# Shaping an antibody Fv against tRNA 2-thiouridine synthesizing protein A

The target, tRNA 2-thiouridine synthesizing protein A from Brucellaceae: MSMSEEKQAVIYDLRGLNCPLPVLKTRRKLQDMASKDVLEVRTTDPMSRLDIPHFCANEGHTIIHQENDGVIFTFRIQKA

The starting antibody Fv: VH: QVQLVQSGAEVKKPGASVKVSCKASGYTSTLYIMHWVRQAPGQGLEWMGYIFVGDGFPKYHQNFKDRVTMTRDTSISTAYMELSRLRSDDTAVYYCARYEYKYPEMKFRTYWGQGTTVTVSS VL: DIVMSQSPSSLSASVGDRVTITCKSSQSLEFSDDGLNIVAWYQQKPGKSPKLLIYWGSNLASGVPDRFSGSGSGTDFTLTISSLQPEDFATYYCQQELQGYTFGQGTKLEIK

The site combines loops and helices. The light chain meets the target loop carrying Leu17, Asn18 and Pro20, along with the helix that follows it. The heavy chain shares target Pro20 and covers a second stretch, where nonpolar Pro46, Met47 and Leu50 lie among charged Arg49 and Asp51. Numbering runs sequentially along each chain, without an antibody scheme.

All structures and effects on binding here are computed, not measured. Each step makes one mutation in the parent sequence, the best design so far, and only a predicted improvement is carried forward.

## Step 1. Light F31I

The predicted affinity of the light F31I variant comes out far behind that of the parent sequence. In CDR-L1, light Phe31 rests against target Leu17, Leu21 and Lys25. The variant cannot be placed reliably, so its contacts are unknown. Isoleucine is also hydrophobic, which suggests that the ring's breadth and reach matter here.

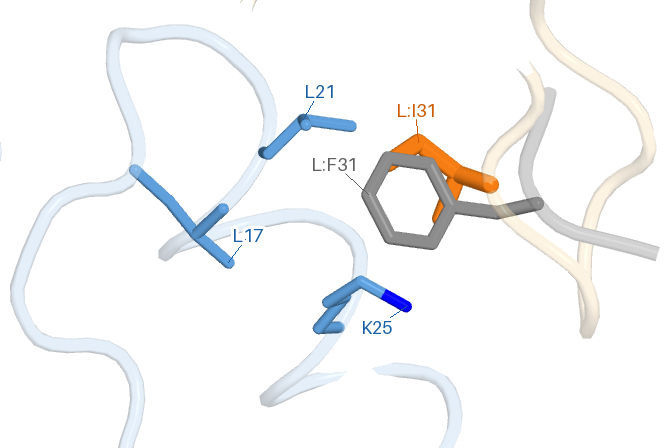
Light F31I laid onto the parent's pose near target Leu17, Leu21 and Lys25, with the old side chain gray, the new one orange and target residues blue. The close-ups each come from a single predicted structure, whose polar contacts are dashed; the text counts only contacts that most of the models share.

## Step 2. Heavy Y101V

Binding after heavy Y101V is predicted to be much weaker. Heavy Tyr101, in CDR-H3, lies against target Cys19, Pro20 and Asp51 and hydrogen bonds to that aspartate. No dependable complex emerges with valine, which has no hydroxyl and is probably too short to span these residues.

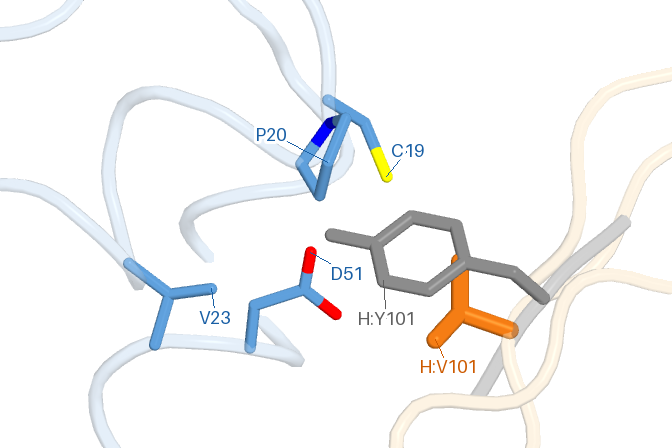
Heavy Y101V beside target Cys19, Pro20, Val23 and Asp51.

## Step 3. Heavy F52W

In the presence of heavy F52W, modelled binding appears diminished. Heavy Phe52 of CDR-H2 covers target Pro46 and Met47, whereas the variant's placement is uncertain. Tryptophan preserves aromatic character, so its larger ring system may simply fit this surface less well.

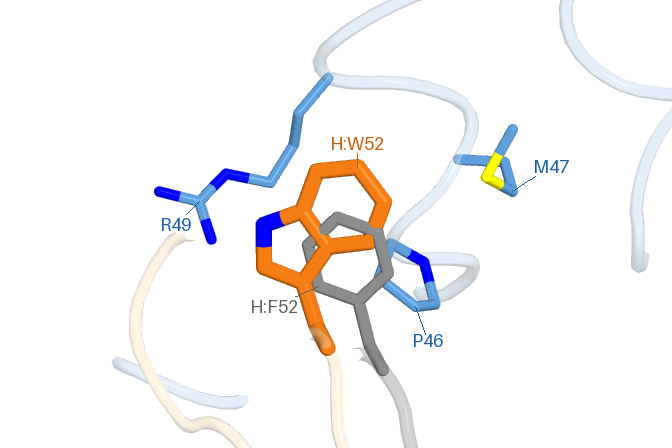
Heavy F52W with target Pro46, Met47 and Arg49.

## Step 4. Light G100H

After light G100H, the computed affinity is lower. Light Gly100, in CDR-L3, hydrogen bonds through its backbone to target Asn18. The variant gives no trustworthy structure, but adding a side chain could crowd the loop or disfavor a backbone shape that glycine adopts easily.

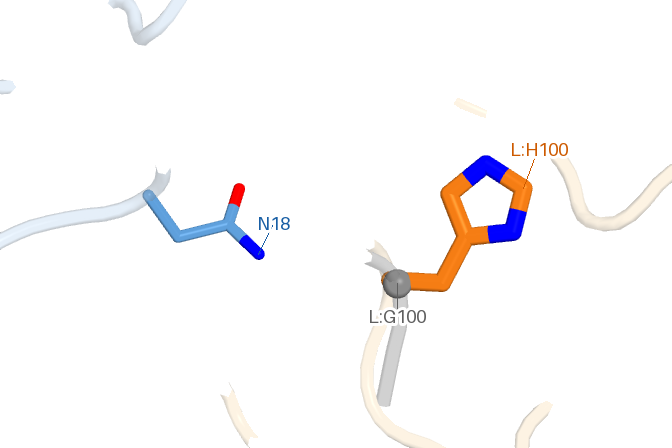
Light G100H next to target Asn18.

## Step 5. Heavy Y32V

Heavy Y32V is predicted to be unfavorable for binding. Heavy Tyr32 in CDR-H1 only grazes target Met47, and the valine variant has no well-defined binding position. So slight a contact does not explain the loss; perhaps the ring supports the antibody's own loops.

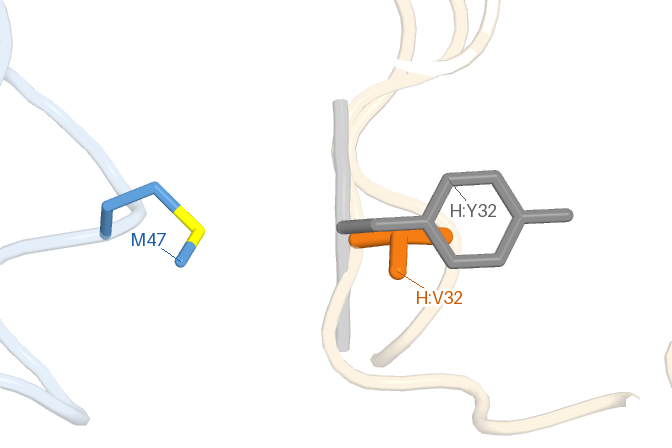
Heavy Y32V near target Met47.

## Step 6. Heavy L31V

In the predictions, heavy L31V appears to compromise binding. Heavy Leu31, also in CDR-H1, makes a nonpolar contact with target Leu50. Valine is one carbon shorter and branches closer to the backbone, so it may fit poorly, although the modelled complex is too uncertain to show this.

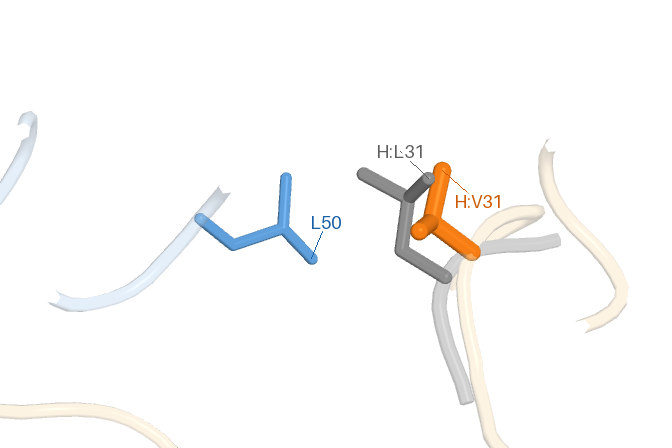
Heavy L31V beside target Leu50.

## Step 7. Light D34Y

Set against the parent sequence, the light D34Y variant comes out ahead in predicted affinity. Light Asp34 in CDR-L1 merely brushes target Lys25 and Arg28. Tyrosine settles against target Leu24 and hydrogen bonds to its backbone.

Other contacts appear too: light Phe31 with target Leu24, light Asp33 with target Arg28, and light Leu98 with target Leu17. A ring with a polar tip seems to suit this helix better than a loosely engaged charge. Light D34Y joins the parent sequence.

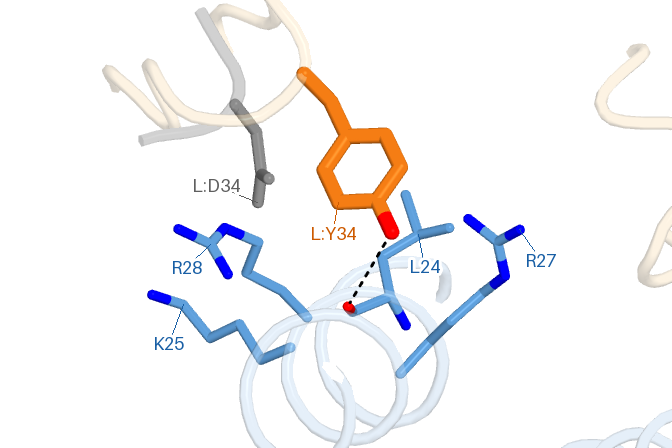
Light D34Y with target Leu24, Lys25, Arg27 and Arg28.

## Step 8. Light Y101H

Binding after light Y101H is expected to be far weaker. Light Tyr101, in CDR-L3, leans against target Asn18, while the histidine variant cannot be positioned with confidence. A smaller, more polar ring apparently cannot stand in for tyrosine.

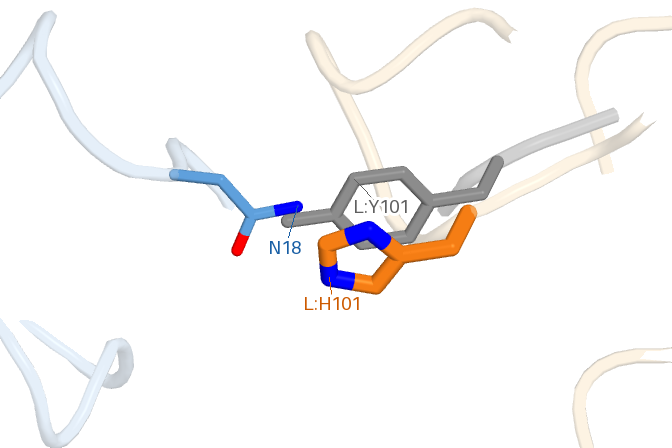
Light Y101H beside target Asn18.

## Step 9. Light Y101Q

With light Y101Q present, predicted binding appears greatly diminished. Glutamine could in principle hydrogen bond to target Asn18, but no reliable arrangement is found. The broad face of tyrosine seems more useful here than a flexible polar group, even against a polar partner.

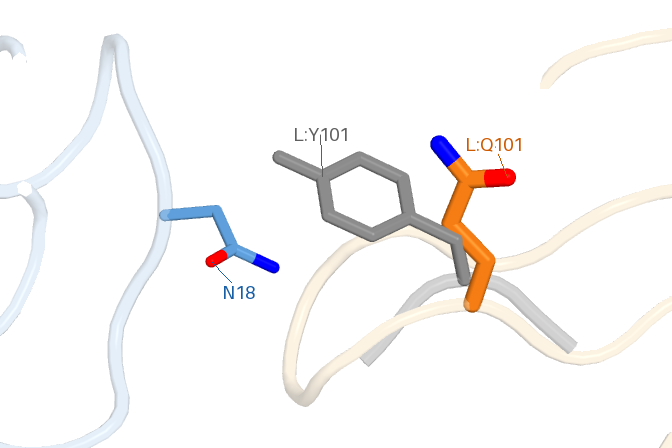
Light Y101Q laid onto the parent's pose at target Asn18.

## Step 10. Heavy M106L

After heavy M106L, the modelled affinity is higher. Heavy Met106 in CDR-H3 touches target Pro20 and Leu24, and leucine retains only the Leu24 contact. The contacts therefore do not explain the gain. One possibility is that leucine, being less flexible, gives up less freedom on binding. The mutation is carried forward with light D34Y.

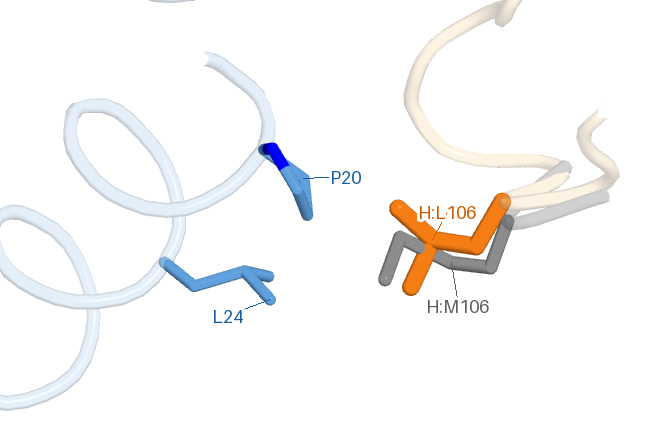
Heavy M106L with target Pro20 and Leu24.

## Step 11. Light I38F

Light I38F is computed to be favorable for binding. Light Ile38 in CDR-L1 contacts target Leu21, and phenylalanine extends that coverage to target Pro20. Meanwhile heavy Leu106 exchanges target Leu24 for Pro20. The ring plausibly fills out the nonpolar packing around the proline, and light I38F enters the parent sequence.

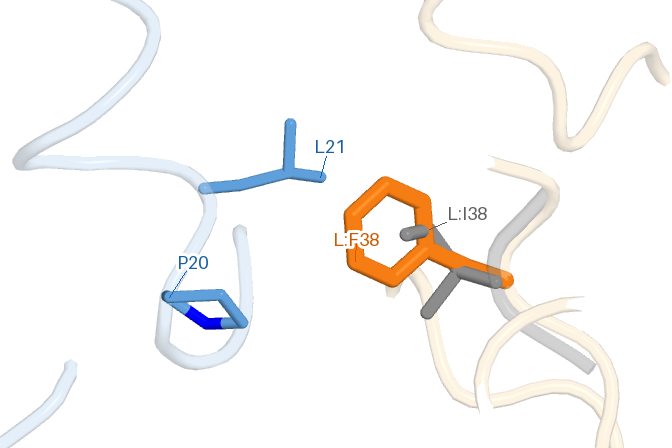
Light I38F near target Pro20 and Leu21.

## Step 12. Light F38A

According to the calculation, light F38A appears to compromise binding severely. Where light Phe38 covers target Pro20 and Leu21, alanine makes no lasting contact, and light Phe31 also loses target Lys25. The predicted order of phenylalanine, isoleucine, then alanine suggests that this position rewards nonpolar bulk.

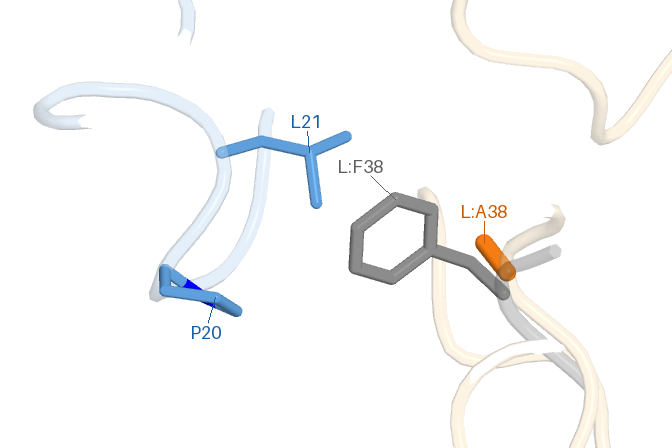
Light F38A near target Pro20 and Leu21.

## Step 13. Light Q99I

The predicted affinity of the light Q99I variant comes out about even with that of the parent sequence. At this CDR-L3 position, both glutamine and isoleucine lie against target Leu17. Extra hydrophobicity seems to add little to the existing contact, and the parent keeps light Gln99.

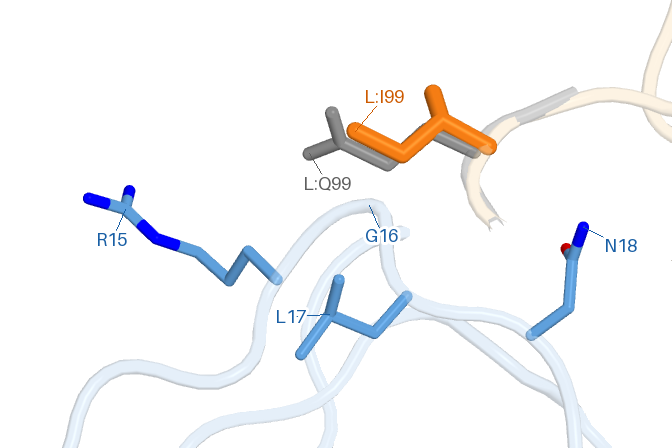
Light Q99I along target Arg15, Gly16, Leu17 and Asn18.

## Step 14. Light Y101T

Modelled binding after light Y101T is weaker. Light Tyr101 reaches target Asn18, but threonine holds no consistent contact with the target. Its penalty is milder than those of histidine and glutamine, so size alone does not set the order. All three results do point to a preference for the tyrosine ring.

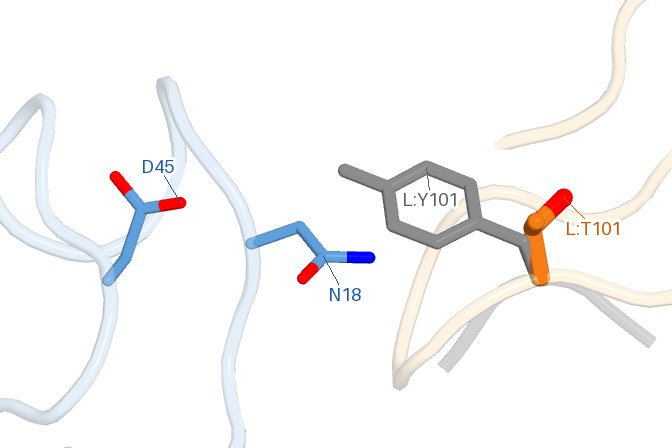
Light Y101T with target Asn18 and Asp45.

## Step 15. Heavy L31Y

In the presence of heavy L31Y, computed binding appears reduced. Tyrosine meets target Leu50 just as heavy Leu31 does, so the contacts leave the decline unexplained. Since smaller valine also falls behind, leucine's intermediate size and shape may be what fits.

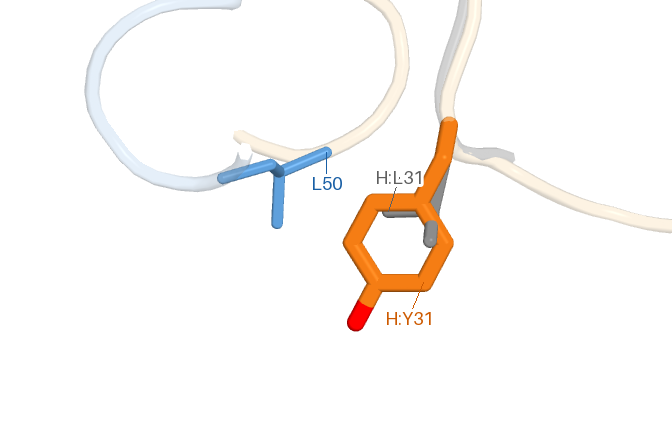
Heavy L31Y beside target Leu50.

## Step 16. Light F31R

After light F31R, the expected affinity is far lower. Light Phe31 now sits against target Leu21, Leu24 and Lys25, and the arginine variant yields no credible placement. As with isoleucine, losing the ring is a likely cause. A positive charge near target Lys25 and Arg28 may add to the cost.

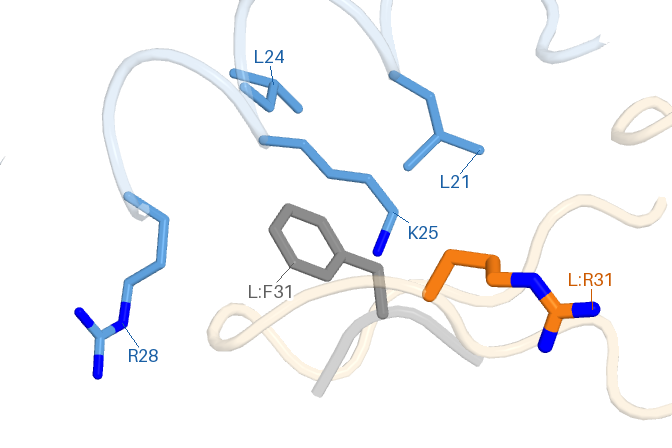
Light F31R laid onto the parent's pose among target Leu21, Leu24, Lys25 and Arg28.

## The resulting design and what the target wants

The best design overall combines light D34Y + heavy M106L + light I38F: VH: QVQLVQSGAEVKKPGASVKVSCKASGYTSTLYIMHWVRQAPGQGLEWMGYIFVGDGFPKYHQNFKDRVTMTRDTSISTAYMELSRLRSDDTAVYYCARYEYKYPELKFRTYWGQGTTVTVSS VL: DIVMSQSPSSLSASVGDRVTITCKSSQSLEFSDYGLNFVAWYQQKPGKSPKLLIYWGSNLASGVPDRFSGSGSGTDFTLTISSLQPEDFATYYCQQELQGYTFGQGTKLEIK

It is predicted to bind far better than the starting Fv, with moderate confidence in the modelled interface. In this complex, light Tyr34 still rests on target Leu24 but directs its hydrogen bond to target Arg27, and light Asp33 forms a salt bridge with target Arg28.

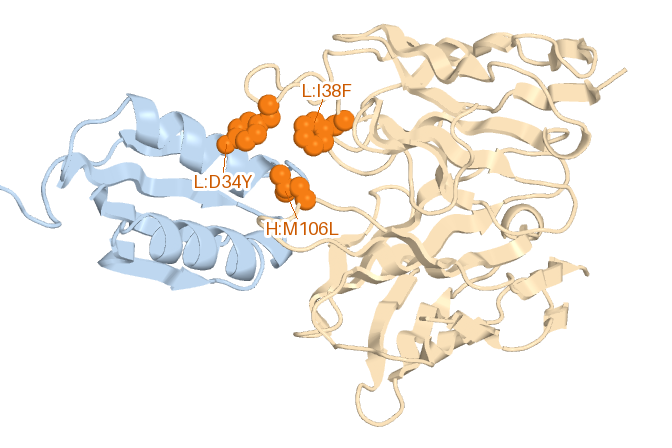
The whole final complex, with the target pale blue, the binder pale orange and the side chains that differ from the start as orange spheres.

The predictions favor aromatic and nonpolar coverage of target Pro20, Leu21 and Leu24, supplied by light Phe31, Tyr34 and Phe38 together with heavy Leu106. At target Asn18, they favor keeping light Gly100 and Tyr101, in a loop that offers backbone hydrogen bonds. Heavy Tyr101 links target Pro20 and Asp51 with a ring and a hydroxyl, while heavy Phe52 and Leu31 suit target Pro46, Met47 and Leu50. Other contacts, including those of heavy Tyr103 and the salt bridge from heavy Asp55 to target Arg49, remain untested.

The predictions argue against trading these interface rings, or heavy Tyr32, for smaller or more polar side chains, and against arginine at light 31 or histidine at light 100. Added bulk is favored where it reaches new target surface, as at light 34 and 38, but tryptophan at heavy 52 and tyrosine at heavy 31 are both predicted to weaken binding.